Q: The target is a calponin-homology (CH) domain-containing protein, with this sequence: MNVRAPDERDRVQKKTFTKWVNKHLMKVRKHINDLYEDLRDGHNLISLLEVLSGIKLPREKGRMRFHRLQNVQIALDFLKQRQVKLVNIRNDDITDGNPKLTLGLIWTIILHFQLVKEIRSMS

The starting nanobody, numbered sequentially along its chain, is: QVQLVETGGGSVQAGDSLTLSCAASERSISTDPMGWYRQVPGKEREPVAALHPLIGDTNYADSVEGRFTISRDNAKNTMYLRMSSLKPEDTAVYYCAAVVMDAGGDSTDYWGQGTQVTVSS

Backbone model:
């Protein structure tokens, strides 16, 4: 019982954030099964931001740790360019699957894209 | 669902300080995505500040960084914005807002009614 298994708030937030992420990823035929594992290589995170913003992002295709770190960094840099500051979240936090910092990143993305209107209408 | 009520607005002079409060009722806001926003008449609402309750990250608009401080009191279910070194360009209606998610991942945005801050030269 050393993992704080009764932290029901984090479990509920993980479940609801996973469903929220999947509602957007299904628009590009992607799905995650585990929020903490399936964002580690950066590909689903990049795809999520592409769906939310309507902007195509680059990505590294290699499978080495360096490539995974670069893909997460691409996502973090995109958020920073949109004035979303992530002082305590580094790319290795996400690539290593840190539960609290992964939840924190998704929390920040939700807040930004739900409450800050993105300009999407192009005539 | 949640009800958000902003208080603490008012008229002050440049250089003064104000603290805004966002009191929430109907549910705990301790983990909901929340932040402070402001709107100058004729412009779109813009983000001002957000505080991540679990990791402690703050996110401030460049125009207020170093002058504004966001905080939260979970026991009072209230979020605060301490505004110091106020400038005339800080004049706006200030809102708090939250994103509340249900078990299915559906989200609803909730906004307070707003509180006016007016900063004179």
């Amino acid at each position: 019982m050393n993992v704080r298994a009764p932290d029901e708030r984090d479990r509920v937030q993980k479940k609801t954030f996973t469903k929220w992420v999947n509602k957007h990823l299904m628009k590009v035929r992607k799905h995650i099964n585990d929020l903490y594992e399936d964002l580690r290589d950066g590909h689903n995170l990049i795809s999520l931001l592409e769906v939310l913003s309507g902007i195509k992002l680059p990505r590294e295709k290699g499978r080495m740790r360096f490539h995974r770190l670069q893909n997460v960094q691409i996502a973090l840099d995109f958020l920073k360019q949109r004035q979303v500051k992530l002082v305590n979240i580094r790319n290795d936090d996400i690539t290593d699957g840190n539960p609290k910092l992964t939840l924190g990143l998704i929390w920040t993305i939700i807040l930004h894209f739900q409450l800050v209107k993105e300009i999407r209408s192009m005539s | 669902q949640v009800q958000l009520v902003e208080t603490g607005g008012g008229s002050v002079q440049a250089g003064d300080s104000l603290t805004l409060s966002c009191a929430a009722s109907e549910r705990s806001i301790s983990t909901d995505p929340m932040g402070w926003y402001r709107q100058v008449p004729g412009k779109e609402r813009e983000p001002v500040a957000a505080l991540h309750p679990l990791i402690g990250d703050t996110n401030y608009a460049d125009s207020v960084e170093g002058r504004f401080t966001i905080s939260r009191d979970n026991a009072k279910n209230t979020m605060y914005l301490r505004m110091s070194s106020l400038k005339p360009e800080d004049t706006a209606v200030y809102y708090c807002a939250a994103v509340v998610m249900d078990a299915g991942g559906d989200s609803t945005d909730y906004w307070g009614q707003g509180t006016q801050v007016t900063v004179s030269s």

A: All structures and binding changes here are computed predictions, with no measurement to confirm them.

Q: Binder M101, in CDR3, rests against target F17, W20 and I110. Does M101Q affect binding?

A: It seems to: predicted binding weakens sharply, so the starting design remains the parent. No reliable pose emerges, probably because a polar amide suits this hydrophobic patch poorly.

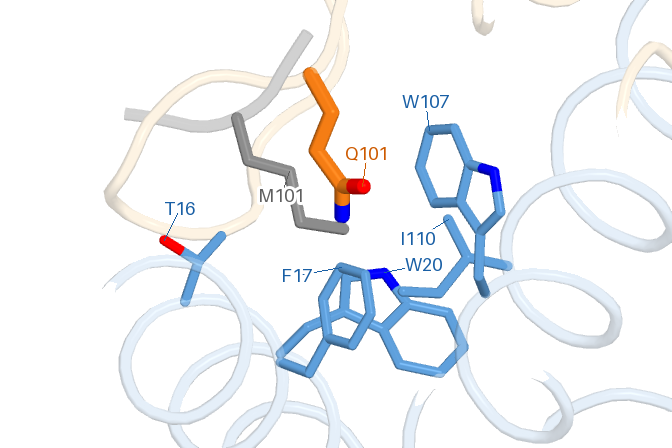
M101Q near target F17, W20 and I110, with the old side chain gray, the new one orange and target residues blue. The close-ups each come from a single predicted structure, whose polar contacts are dashed; a bond that most other predictions lack is treated as absent in the text.

Q: Binder H52 touches target W107 and hydrogen-bonds to G104's backbone, A103's backbone bonds to target K19, and D109 bonds to target Q114 and touches L115. Do H52G, A103Q and D109E make the binder stick better?

A: Yes, modelled binding improves, and this becomes the parent. G52 makes little contact, Q103 keeps the backbone bond, and E109 lies against target Q114 and L115. Binder L51 gains a backbone bond to target W107, though binder D57 loses its hold on N88. Removing histidine may let CDR2 settle closer, but no single substitution can be credited.

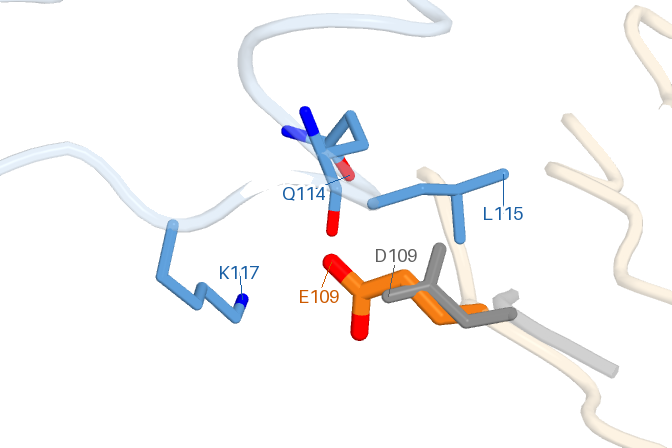
D109E beside target Q114, L115 and K117.

Q: Binder S30's backbone bonds to target R9, and L54 touches target K100. S30L with L54I: keep or toss?

A: Either, as predicted binding hardly moves; the parent stays. L30 only grazes R9, I54 still meets K100, and binder T31 gains a backbone bond to target Q13. These small shifts may cancel.

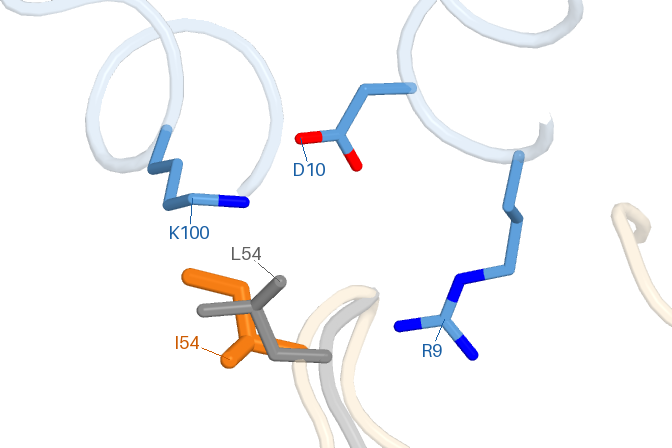
L54I with target R9, D10 and K100.

Q: Binder D106 forms a salt bridge with target K23, and S107 hydrogen-bonds to target Q114. Do D106E and S107D disrupt association?

A: Yes, severely in the prediction, so both are dropped. There is no dependable pose to inspect. A longer acid may misalign the bridge, or a charge at 107 may spoil the Q114 bond.

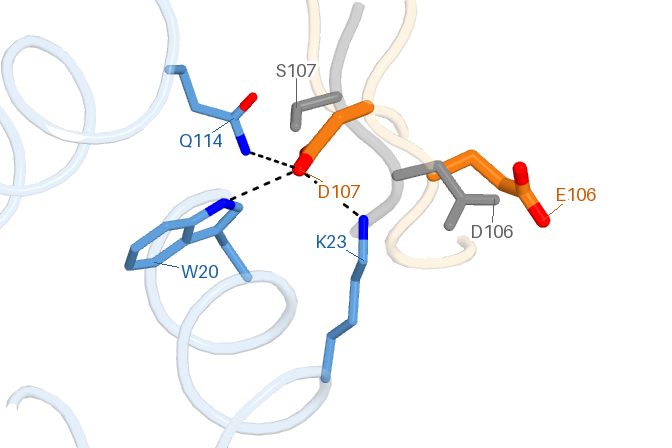
D106E and S107D near target W20, K23 and Q114.

Q: Binder T31 lies against target R9 and V12. Does T31M outperform the parent?

A: No, they are predicted to perform alike, and threonine stays. Methionine keeps both contacts and adds packing and a backbone bond with target Q13. The cost of ordering a flexible side chain may offset that.

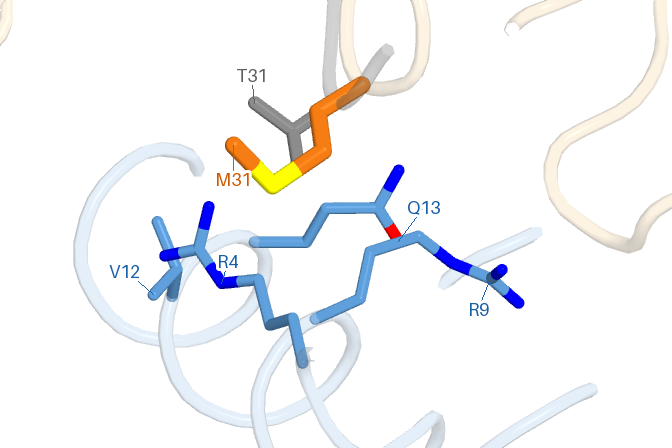
T31M among target R9, V12 and Q13.

Q: Binder P53 touches target L103, G104 and W107, and its backbone bonds to R9. Would P53W hurt?

A: No, it is expected to help, and it joins the parent. Tryptophan keeps those contacts, spreads over target R9, D10 and Q13, and hydrogen-bonds to D10. The large ring probably fills space between helices, outweighing a few contacts lost elsewhere.

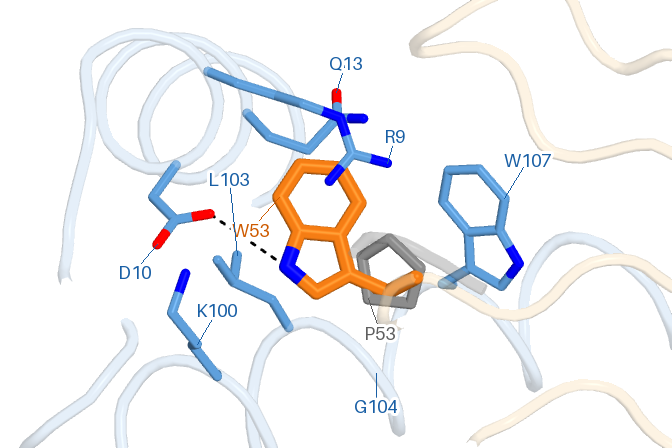
P53W amid target R9, D10, Q13, L103 and W107.

Q: Binder D57 now only brushes target N88 and L101, and A98 skims target L115. Tell me whether D57V with A98P affects binding.

A: It seems to: computed binding falls steeply, and the parent stands. No trustworthy pose results, and such faint contacts don't explain the loss. Proline might distort the base of CDR3, or valine might suit its polar neighbour poorly.

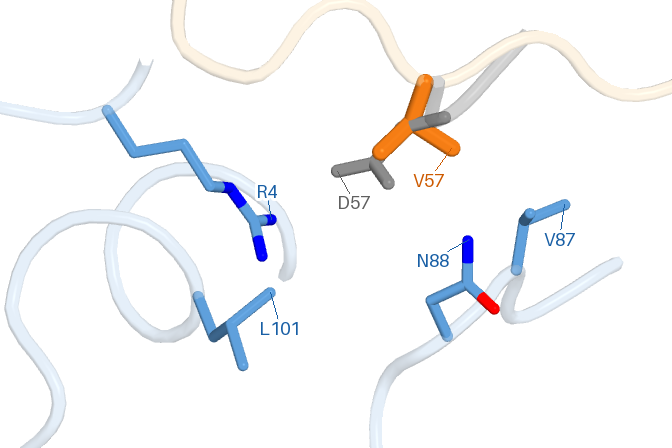
D57V laid onto the parent's pose, near target V87, N88 and L101.

Q: Binder S107 hydrogen-bonds to target Q114. Does S107Q alone make the binder stick better?

A: No, predicted binding is far worse, so serine stays. The variant cannot be placed with confidence. Glutamine can also hydrogen-bond, which suggests that serine's small size matters.

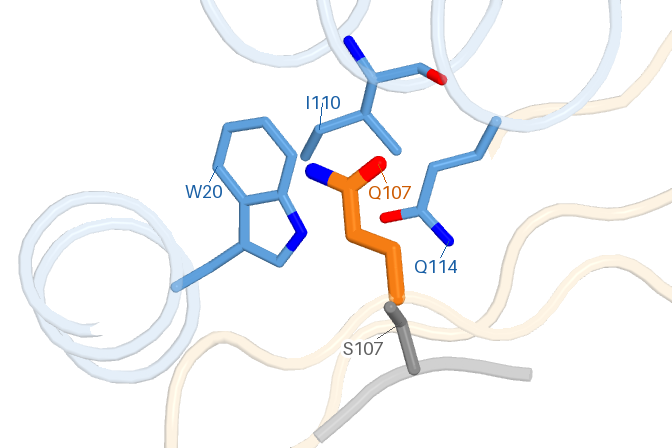
S107Q overlaid on the parent's pose, with target W20, I110 and Q114.

Q: Binder S107 and E109 both now bond to target Q114, and E109 also touches L115. Keep or toss S107R with E109D?

A: Toss; modelled binding worsens greatly, with no reliable pose. Arginine is the likelier cause, since the starting design accommodates D109 and every trial enlarging residue 107 has fared badly.

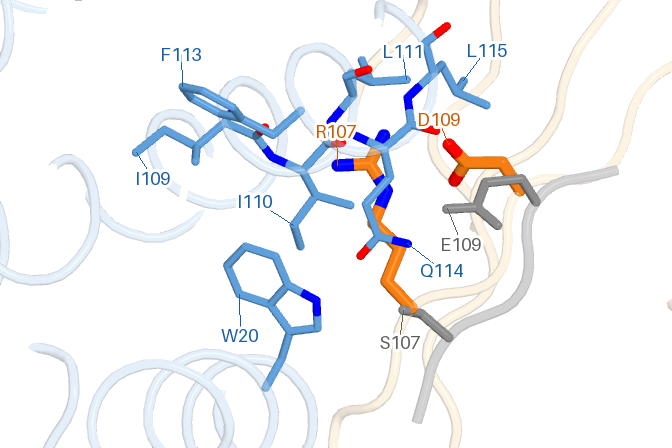
S107R and E109D laid onto the parent's pose, near target W20, Q114 and L115.

Q: Binder P33, in CDR1, sits against target W107 and L111. Does P33V disrupt association?

A: Yes, the predicted disruption is large, and proline is retained. No convincing pose is found. Valine is also hydrophobic, so proline's ring shape or backbone restraint probably matters.

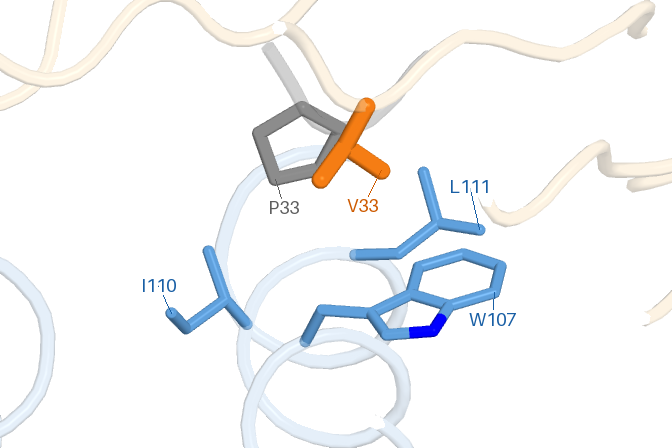
P33V beside target W107, I110 and L111.

Q: Binder G52 scarcely reaches target W107. Does G52F outperform the parent?

A: No, it is predicted to underperform badly and is discarded. Phenylalanine does press against W107, but binder L51 loses its backbone bond there, and W53 loses its bond to target R9 and contact with target G104. Bulk seems to displace the loop, consistent with the L51 bond's absence under the original histidine.

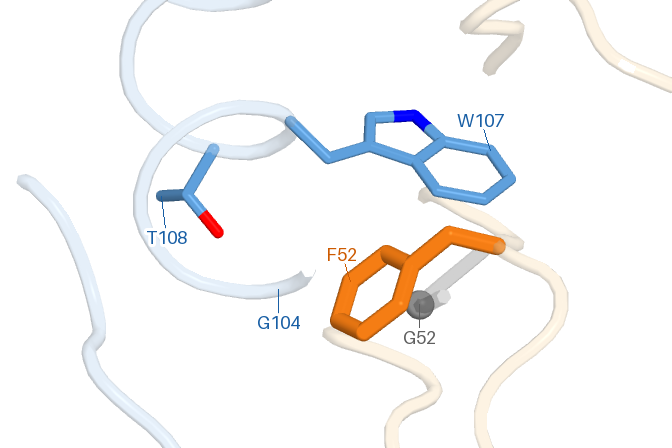
G52F with target G104, W107 and T108.

Q: Binder T31 touches target R9, and its backbone bonds to Q13. Would T31D hurt?

A: No, predicted binding improves, making this the parent. Aspartate still rests on R9 and adds a salt bridge to it. Charge pairing likely supplies what methionine could not, even though binder E65 loses its bridge to target K85.

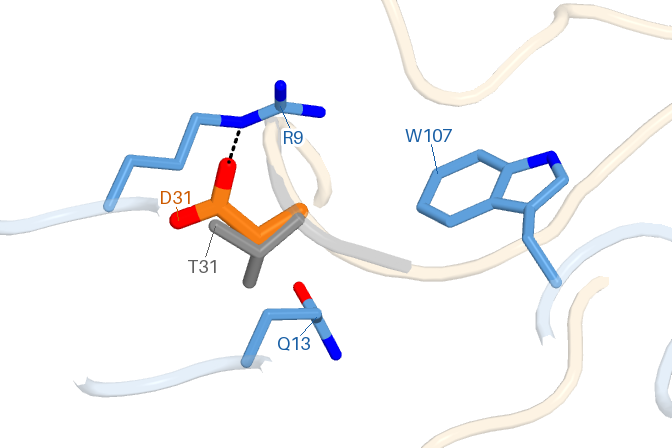
T31D near target R9, Q13 and W107.

Q: Binder D31 pairs with target R9, D32 grazes target W107, and W53 spans target residues including R9, D10, Q13 and W107. Do D31T, D32A and W53P together affect binding?

A: They seem to: computed binding weakens, so the parent is unchanged. The R9 salt bridge disappears, P53 reaches only target L103, G104 and W107, and A32 remains peripheral. Undoing two earlier gains probably explains it, leaving alanine's effect unknown.

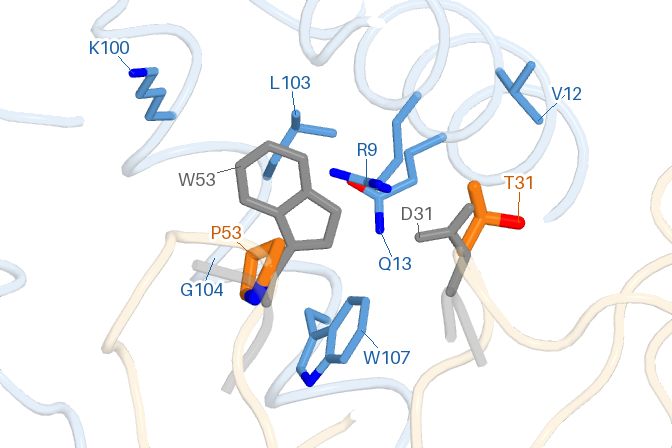
W53P and D31T among target R9, Q13, L103 and W107.

Q: The binder's own G104 lightly touches target K19 and K23. Does G104V make it stick better?

A: No, predicted binding stays roughly where it was, and glycine remains. Valine makes the same faint contacts, suggesting this position lies at the interface's edge.

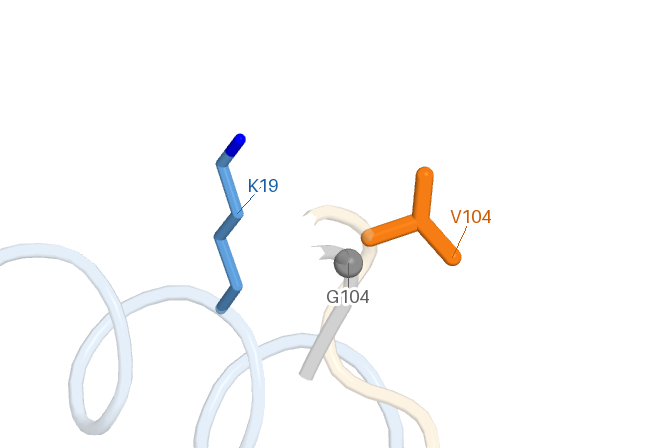
Binder G104V near target K19.

Q: Binder D32 skims target W107, and N59 leans on target K85. D32V with N59T: keep or toss?

A: Keep; modelled binding improves, and both enter the parent. T59 touches target V87 as well as K85, while V32 still makes little contact. Binder D57 regains its bond to target N88 and binder R72 no longer sits near the like-charged target R9, though W53 loses its backbone bond to R9. Better packing and less repulsion may both contribute, but the substitutions aren't separated.

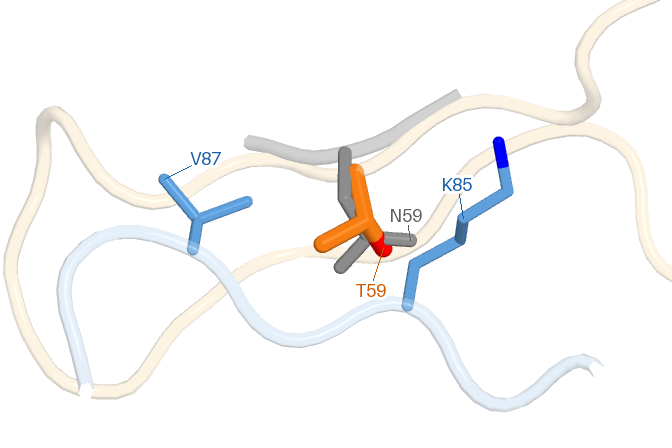
N59T beside target K85 and V87.

Q: Binder D31 bridges to target R9, M34 brushes target W107 and L111, and L51's backbone bonds to W107. Do D31Y, M34G and L51G disrupt association?

A: Yes, predicted association suffers greatly, and none is kept. The salt bridge and the W107 backbone bond vanish, and W53 comes away from target R9, D10 and Q13. Besides the lost charge, two glycines may loosen the support beneath the loops.

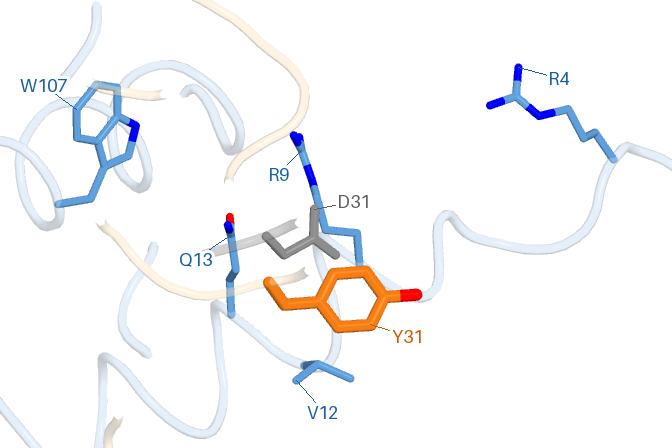
D31Y with target R9, V12, Q13 and W107.

Q: Which design is best overall?

A: The one carrying T31D, D32V, H52G, P53W, N59T, A103Q and D109E, predicted to bind far better than the start, with a confidently modelled interface: QVQLVETGGGSVQAGDSLTLSCAASERSISDVPMGWYRQVPGKEREPVAALGWLIGDTTYADSVEGRFTISRDNAKNTMYLRMSSLKPEDTAVYYCAAVVMDQGGDSTEYWGQGTQVTVSS

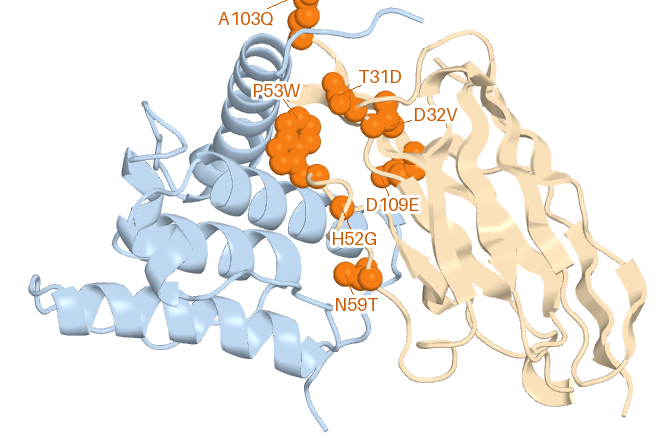
The final complex, with the target pale blue, the binder pale orange and side chains that differ from the start as orange spheres.

Q: What does this target want from a binder?

A: The predictions favor hydrophobic cover for its helices: binder M101 on target F17, W20 and I110, P33 on target W107 and L111, and a large aromatic at 53 reaching from target R9 to W107. Binder Y37, A97, V99 and W111 surround target L115, though no trial varies them.

Around that core they favor matched polar partners: aspartate at 31 for target R9 and a small serine at 107 for target Q114. The best design also pairs D106 with target K23, E109 with target Q114, and T59 with target K85 and V87, with less certain individual value.

They argue against bulk at 52 or 107, a polar residue at 101, and valine for the proline at 33. Combinations placing proline at 98 or glycines at 34 and 51 also look best avoided.